# Designing a nanobody against an EfeO-type cupredoxin-like protein

The target is an EfeO-type cupredoxin-like domain-containing protein from Actinomycetes.

Target sequence: MKTVHALLLALLVLAGCSATPQASPPAEPLVLRLSVEQASPQRVEAVRGQAVELTVTSEQPVDVHVHGIDVLAKAESGKPAVLKFTVDRTGTFDVEAHPDTLLVQLVVR

Starting nanobody, numbered sequentially along the chain: EVQLVESGGGVVQPGGSLRLSCVASRIDFSSEAMAWYRQTPGNQRDWLATILSSGELFYADSVKGRFTVSRDNAKNTVYLQMNSLRPEDTALYYCRDLFSDYWGQGTLVTVSS

Backbone model:
Amino acid sequence: MKTVHALLLALLVLAGCSATPQASPPAEPLVLRLSVEQASPQRVEAVRGQAVELTVTSEQPVDVHVHGIDVLAKAESGKPAVLKFTVDRTGTFDVEAHPDTLLVQLVVR
Amino acid sequence: EVQLVESGGGVVQPGGSLRLSCVASRIDFSSEAMAWYRQTPGNQRDWLATILSSGELFYADSVKGRFTVSRDNAKNTVYLQMNSLRPEDTALYYCRDLFSDYWGQGTLVTVSS
Repeated sequence: MKTVHALLLALLVLAGCSATPQASPPAEPLVLRLSVEQASPQRVEAVRGQAVELTVTSEQPVDVHVHGIDVLAKAESGKPAVLKFTVDRTGTFDVEAHPDTLLVQLVVR
Repeated sequence: EVQLVESGGGVVQPGGSLRLSCVASRIDFSSEAMAWYRQTPGNQRDWLATILSSGELFYADSVKGRFTVSRDNAKNTVYLQMNSLRPEDTALYYCRDLFSDYWGQGTLVTVSS
């Protein structure tokens, strides 16, 4: 009965290197509609691994780019760009309609 | 102005089912993303489910497998089918258009044991 304690302590030491607590990303997706013509850039918070869907409208043909993760789509009159992605690291990621229209900054935590 | 009207709430026993409806007006509903929330007496408004304009679906873990969201764009309506209801599902249920600040007024669901 007394020798069992040594074995349990050894097992606890090995198990003590188990995964650090990490909050699961929210299941709620981040869903945004953005307009190139009415761009008013804001910072929008997201969580690492959160599903993101951006819908970007434009009266002119444009390329839409999520910098840092290189997600691209095209928008034109009557055909919005729809960008679906996750971001697997923390940081600030610019969403731009080329050449120089900032739509939003995603602040991923 | 966007208008959302929820209906279908009521009193049901544990294990029962209800289907909620939310009718939207004054928007191009087919391009909107819609979501369901609930609020308990403790003043918490909890996200339950989202349906994107594409039909893609997202669920909170607490309702996954029991609740199903769907839409009928011809009727400007989003639905929440609730199965296997529990007393903790008792709440005021809201639909929301995710691109506007508009919410419905809510429909009450009571699951009494």

Every structure and binding outcome here comes from computation rather than experiment.

## Phe58Asp, Leu98His and Phe99Met

The bottom line on Phe58Asp, Leu98His and Phe99Met is poorer predicted binding. In the incumbent, initially the starting nanobody, Phe58 of CDR2 rests against target Pro29 and Ala51, while Leu98 and Phe99 of CDR3 cover target Val31. The candidate cannot be placed reliably, perhaps because it gives up so much hydrophobic surface.

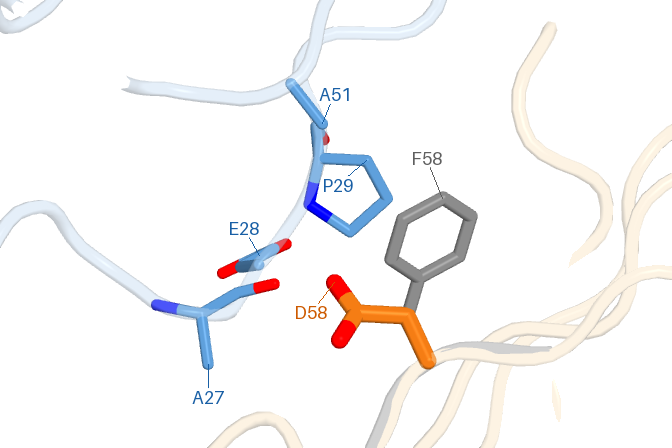
Phe58Asp overlaid on the incumbent's pose near target Pro29 and Ala51, with the old side chain gray, the new one orange and target residues blue. In every panel, a dashed line is a polar contact in that particular model; the text follows the consensus of the predictions, so the two can differ.

## Tyr59Leu

After Tyr59Leu, the binder is predicted to bind about as before. Either side chain at this CDR2 position only grazes target Ala27, so the ring appears to contribute little. Tyr59 stays.

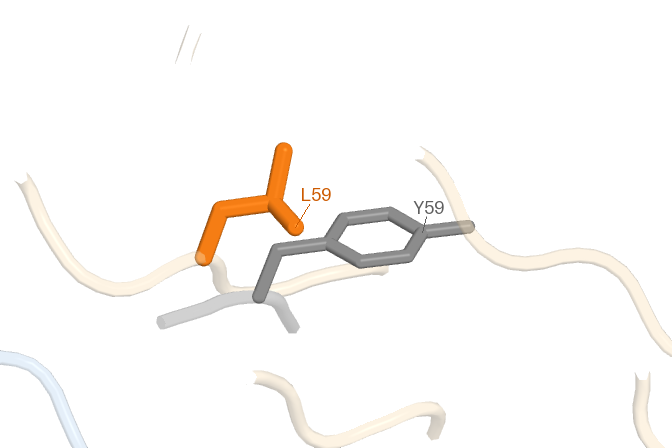
Tyr59Leu, with no target residue close enough to draw.

## Phe58Trp

For the Phe58Trp variant, predicted binding deteriorates. Phenylalanine lies against target Pro29 and Ala51, whereas tryptophan yields no dependable pose. Aromatic character alone is not enough: the larger indole may fit this patch poorly.

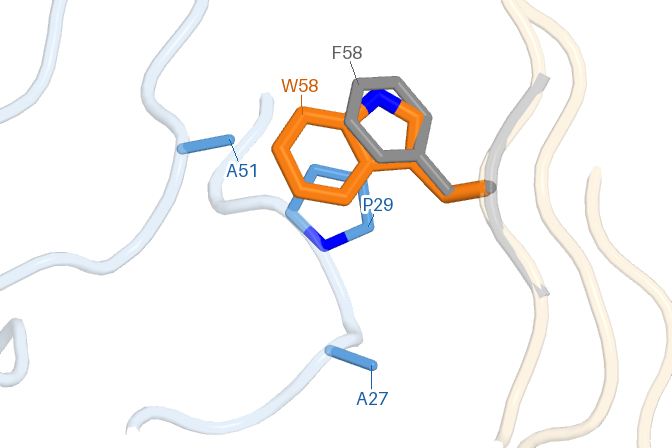
Phe58Trp overlaid on the incumbent's pose near target Ala27, Pro29 and Ala51.

## Glu56Asp, Phe58Asn and Leu98Asn

Glu56Asp, Phe58Asn and Leu98Asn send predicted binding downward. The binder's Glu56, in CDR2, forms a salt bridge with target Lys84. The candidate shortens that acid and puts polar amides against the target's nonpolar Pro29 and Val31. Any of these could matter, and its pose is too uncertain to tell which.

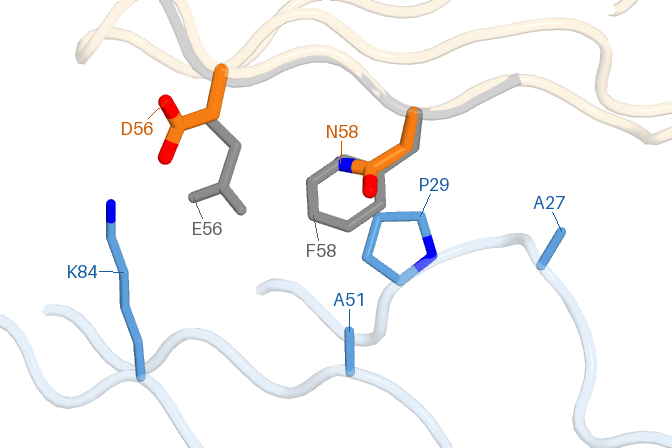
Phe58Asn and Glu56Asp overlaid on the incumbent's pose near target Pro29, Ala51 and Lys84.

## Glu32Trp, Leu52Asn and Glu56Phe

The verdict on Glu32Trp, Leu52Asn and Glu56Phe is weaker predicted binding. Aromatic rings cannot reproduce the salt bridges from binder Glu32, in CDR1, to target Arg33 and from binder Glu56 to target Lys84. CDR2 also loses the leucine that touches target Val31 and Glu53. No convincing pose emerges to separate these effects.

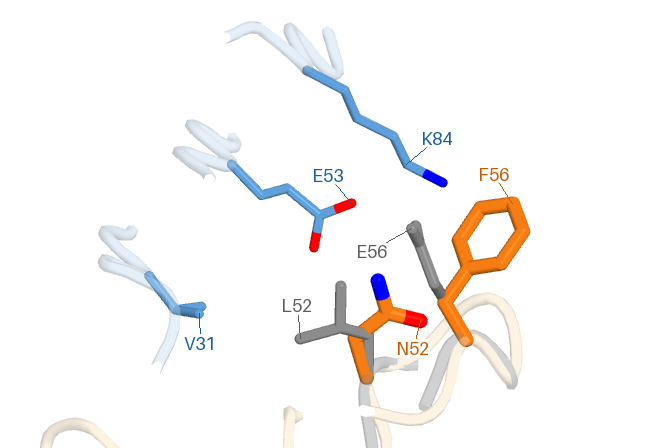
Leu52Asn and Glu56Phe overlaid on the incumbent's pose near target Val31, Glu53 and Lys84.

## Asp28Asn, Glu56Thr and Ser100Thr

After Asp28Asn, Glu56Thr and Ser100Thr, the binder is expected to bind more loosely. Its Asp28 (CDR1) and Ser100 (CDR3) make no steady target contact, so the only evident loss is the salt bridge to target Lys84. With the candidate's placement unresolved, that does not establish the cause.

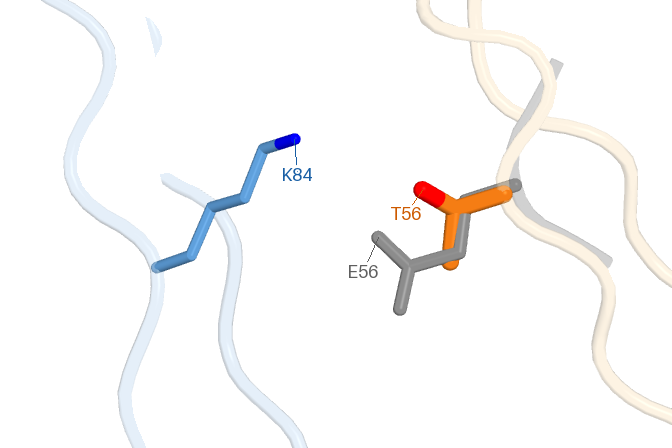
Glu56Thr beside target Lys84.

## Ser31Thr, Glu56Thr and Phe58Tyr

With Ser31Thr, Glu56Thr and Phe58Tyr, predicted binding persists roughly unchanged, so the incumbent stands. The pose shifts, and binder position 31 in CDR1 goes from a backbone hydrogen bond with target Arg33 to a glancing contact. Thr56 hydrogen-bonds to target Lys84, while Tyr58 keeps target Pro29 and adds a hydrogen bond to target Glu53. These gains may offset the losses, and position 56 can evidently do without a charge here.

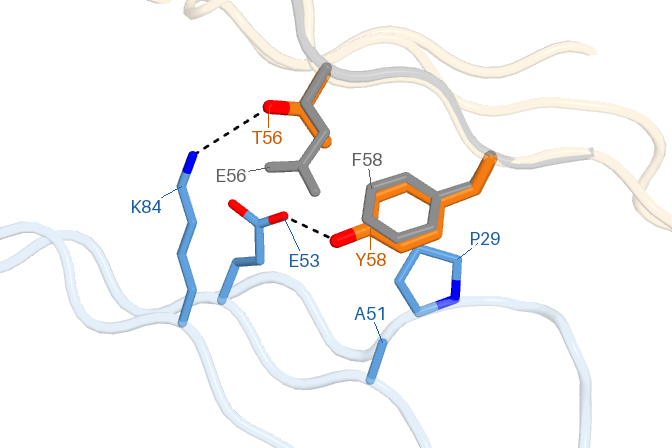
Phe58Tyr and Glu56Thr near target Pro29, Glu53 and Lys84, with the old binder overlaid on the new pose.

## Leu52Asn, Ser54Arg and Tyr59Phe

Leu52Asn, Ser54Arg and Tyr59Phe, all in CDR2, move predicted binding down. Ser54 just reaches target Lys84, so arginine there could repel the lysine. Losing leucine's contact with target Val31 and Glu53 is another possibility, since both candidates carrying Asn52 lack a credible pose.

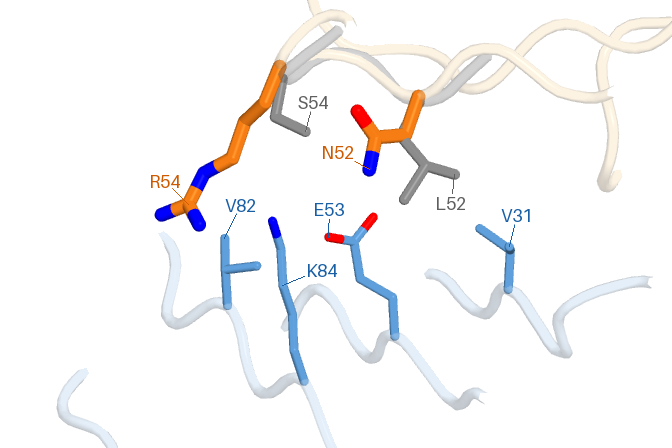
Leu52Asn and Ser54Arg overlaid on the incumbent's pose near target Val31, Glu53 and Lys84.

## Ser54Asp

The bottom line on Ser54Asp is improved predicted binding. Serine's marginal contact with target Lys84 becomes a salt bridge, although binder Trp47 loses touch with target Pro29 and binder Leu52 with target Val31. Because the change stands alone, complementary charge is a reasonable explanation. This candidate becomes the incumbent.

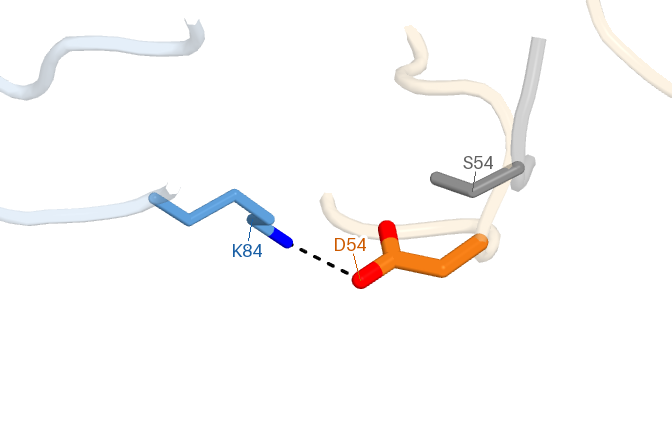
Ser54Asp beside target Lys84.

## Glu56Pro, Phe58Leu and Tyr59Phe

After Glu56Pro, Phe58Leu and Tyr59Phe, the binder is predicted to bind far more loosely. Proline removes a salt bridge to target Lys84 and constrains the CDR2 backbone, while leucine takes the flat ring away from target Pro29 and Ala51. Either might contribute, but the model settles on no arrangement.

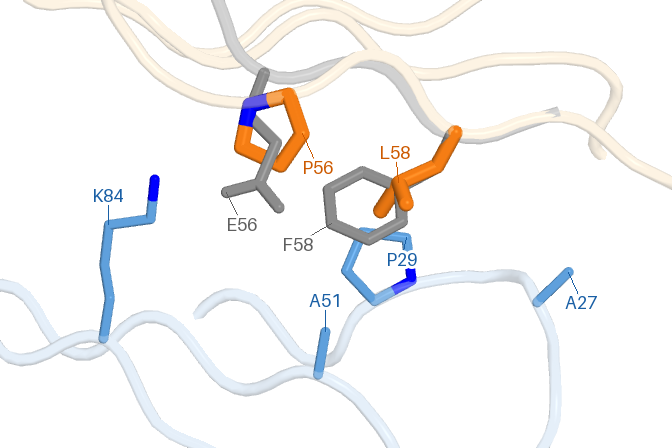
Phe58Leu and Glu56Pro overlaid on the incumbent's pose near target Pro29, Ala51 and Lys84.

## Phe99Tyr

For the Phe99Tyr variant, predicted binding holds about level. The ring still lies against target Val31 and Arg33, and the new hydroxyl hydrogen-bonds to target Glu53 and Thr55. However, binder Glu32 loses its salt bridge with target Arg33, which may cancel the gain. The incumbent keeps Phe99.

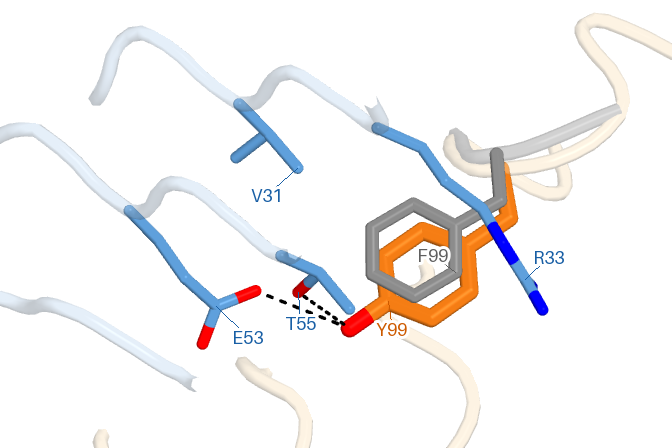
Phe99Tyr near target Val31, Arg33, Glu53 and Thr55, with the old binder overlaid on the new pose.

## Leu98Val and Phe99Tyr

Leu98Val with Phe99Tyr sends predicted binding sharply downward, leaving no trustworthy pose. Since Phe99Tyr alone is neutral, suspicion falls on valine or the pairing. In this background, the shorter side chain may cover target Val31 less well than leucine does.

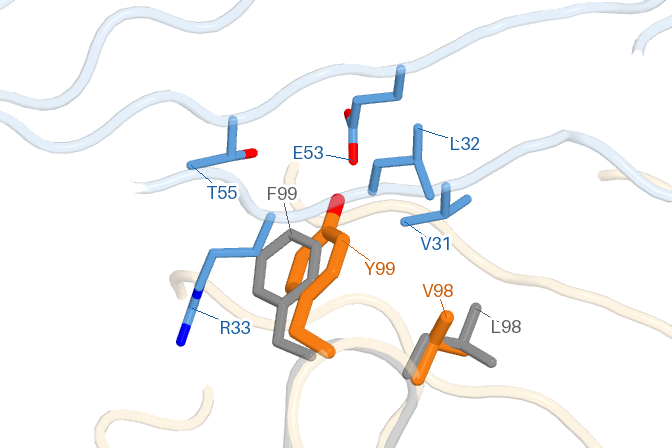
Phe99Tyr and Leu98Val overlaid on the incumbent's pose near target Val31, Arg33 and Thr55.

## Glu32Asp, Phe58Tyr and Phe99Tyr

The verdict on Glu32Asp, Phe58Tyr and Phe99Tyr is stronger predicted binding. The shorter Asp32 scarcely reaches target Arg33, forfeiting the salt bridge. Tyr58 preserves contact with target Pro29 and Ala51, Tyr99 hydrogen-bonds to target Glu53 and Thr55, and binder Ser53 also bonds to Glu53. Adding polar contacts while keeping the rings may explain the gain, though no single change can claim it. All three carry forward.

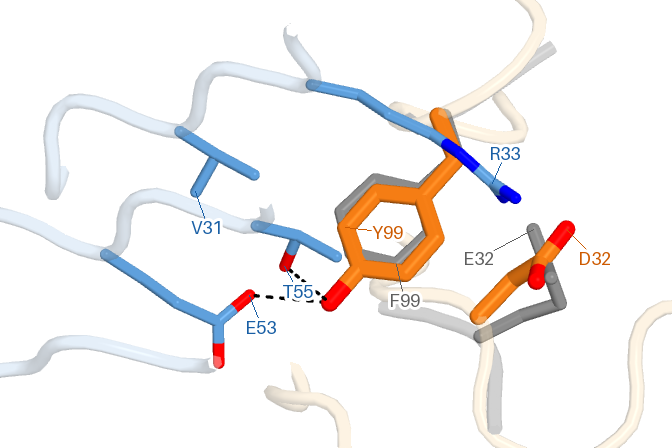
Phe99Tyr and Glu32Asp near target Val31, Arg33, Glu53 and Thr55.

## Asp32Glu and Glu56Asn

After Asp32Glu and Glu56Asn, the binder is expected to bind more tightly. Glu32 restores the salt bridge with target Arg33. Asn56 makes no steady contact, but binder Asp54 still pairs with target Lys84, and dropping an acid near target Glu53 may ease repulsion. Binder Tyr37, Leu52 and Tyr99 gain packing against target Glu28, Val31 and Leu32, respectively, while Ser53 and Tyr99 lose their hydrogen bonds to target Glu53. Both changes enter the incumbent.

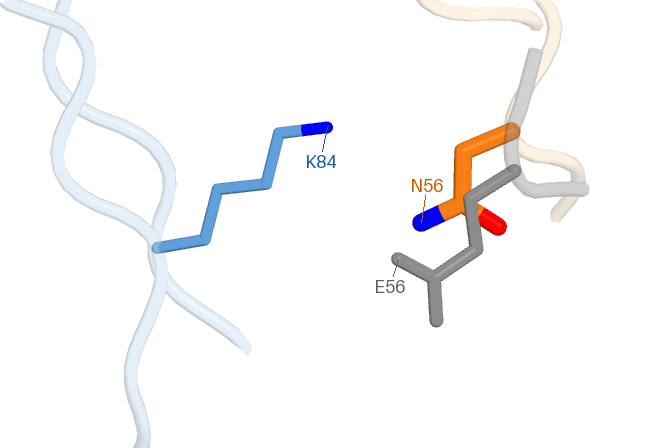
Glu56Asn beside target Lys84.

## Asp54Ser and Tyr99Phe

For the variant with Asp54Ser and Tyr99Phe, predicted binding deteriorates greatly, and the pose becomes uncertain. These reversions remove the salt bridge to target Lys84 and the hydroxyl bonded to target Thr55. With Asn56 in place, no acid remains at binder position 54 or 56, which may compound the loss.

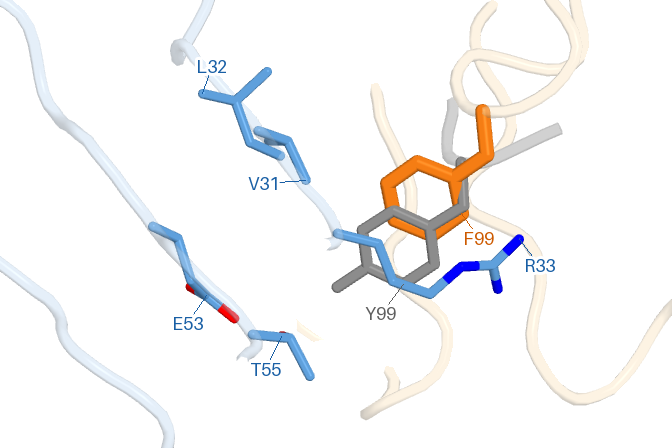
Tyr99Phe near target Val31, Leu32, Arg33 and Thr55.

## Ala33Ser and Tyr99Phe

Ala33Ser with Tyr99Phe moves predicted binding steeply down. In CDR1, alanine's faint contact with target Val31 disappears. Phe99 still meets target Val31 and Arg33, but loses Leu32 and the hydrogen bond to Thr55. Two large drops sharing Tyr99Phe suggest that the hydroxyl matters in this incumbent, although neither isolates it and adding it alone was neutral earlier.

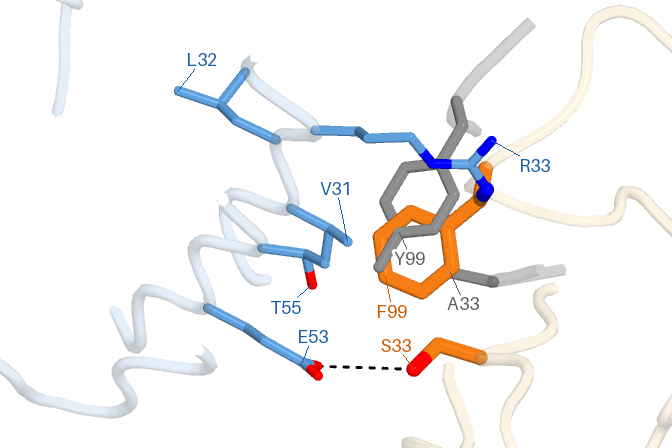
Tyr99Phe and Ala33Ser near target Val31, Leu32, Arg33 and Thr55.

## Leu57Thr, Leu98Val and Ser100Thr

The bottom line on Leu57Thr, Leu98Val and Ser100Thr is essentially unaffected predicted binding. Position 57 in CDR2 stays clear of the target, Val98 only skims target Val31, and Thr100 brushes target Arg33. Binder Tyr99 loses its bond to target Thr55, but binder Arg96 gains a salt bridge with target Glu28, perhaps compensating. The cost of Val98 thus seems to depend on context. The incumbent stands.

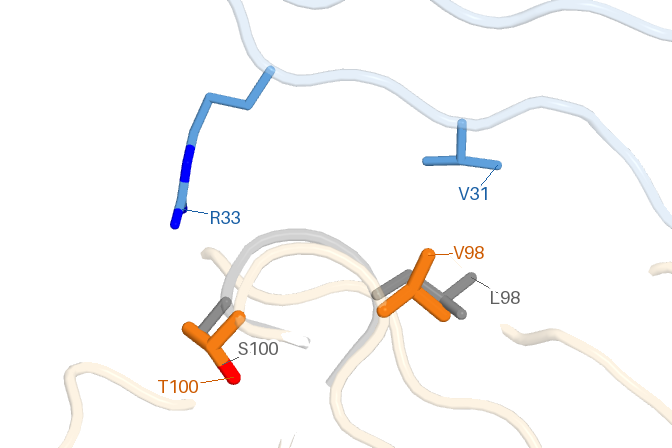
Leu98Val and Ser100Thr near target Val31 and Arg33.

## Ser31Thr, Tyr59Met and Ser100Thr

After Ser31Thr, Tyr59Met and Ser100Thr, the binder is predicted to bind more tightly. Its residue 31 still only grazes target Arg33, residue 59 loses its slight contact with target Ala27, and residue 100 has no steady partner either way. These contacts do not explain the gain. All three changes are kept.

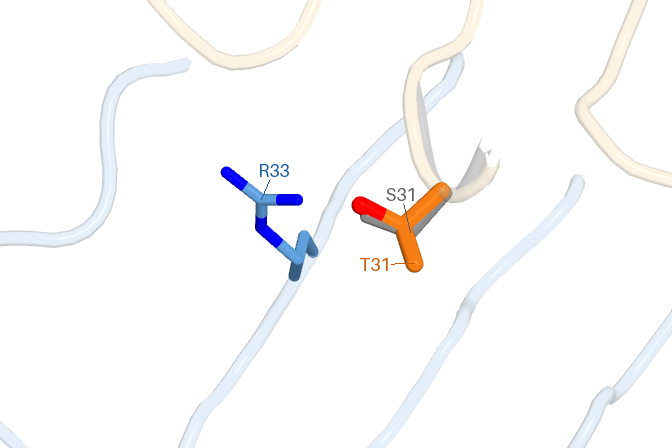
Ser31Thr beside target Arg33, with the old binder overlaid on the new pose.

## The final design

The last candidate is the best overall: EVQLVESGGGVVQPGGSLRLSCVASRIDFSTEAMAWYRQTPGNQRDWLATILSDGNLYMADSVKGRFTVSRDNAKNTVYLQMNSLRPEDTALYYCRDLYTDYWGQGTLVTVSS

It carries Ser31Thr, Ser54Asp, Glu56Asn, Phe58Tyr, Tyr59Met, Phe99Tyr and Ser100Thr. Its predicted binding is far better than the starting nanobody's, and its modelled interface is moderately confident.

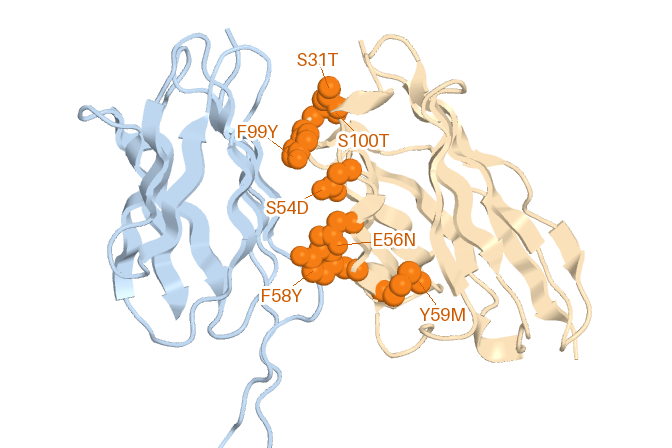
The final complex, with the target pale blue, the binder pale orange and side chains that differ from the start as orange spheres.

## What this target wants from a binder

The predictions favor covering the target's loop from Ala27 to Pro29 and the adjoining strand from Val31 to Arg33. Binder framework residues Tyr37 and Trp47 meet the loop, helped by Thr50 in CDR2. Position 58 suits phenylalanine or tyrosine against target Pro29 and Ala51. In CDR3, leucine at 98 is the safer partner for target Val31, and tyrosine at 99 lies along the strand while hydrogen-bonding to target Thr55.

Around that core, the predictions favor glutamate at binder position 32, long enough to reach target Arg33, and a neutral polar residue at 56. In the final model, binder Asn56 and Tyr58 hydrogen-bond to target Glu53, with binder Leu52 resting against it. Aspartate at 54 is the only change that improves predicted binding alone, apparently through target Lys84, although that salt bridge is not among the final model's contacts.

The predictions disfavor tryptophan at binder position 58. Less certainly, because these come only in combinations, they also argue against nonaromatic residues at 58, polar replacements for Leu52 or Leu98, arginine at 54, proline or phenylalanine at 56, and removing the Tyr99 hydroxyl from the later designs.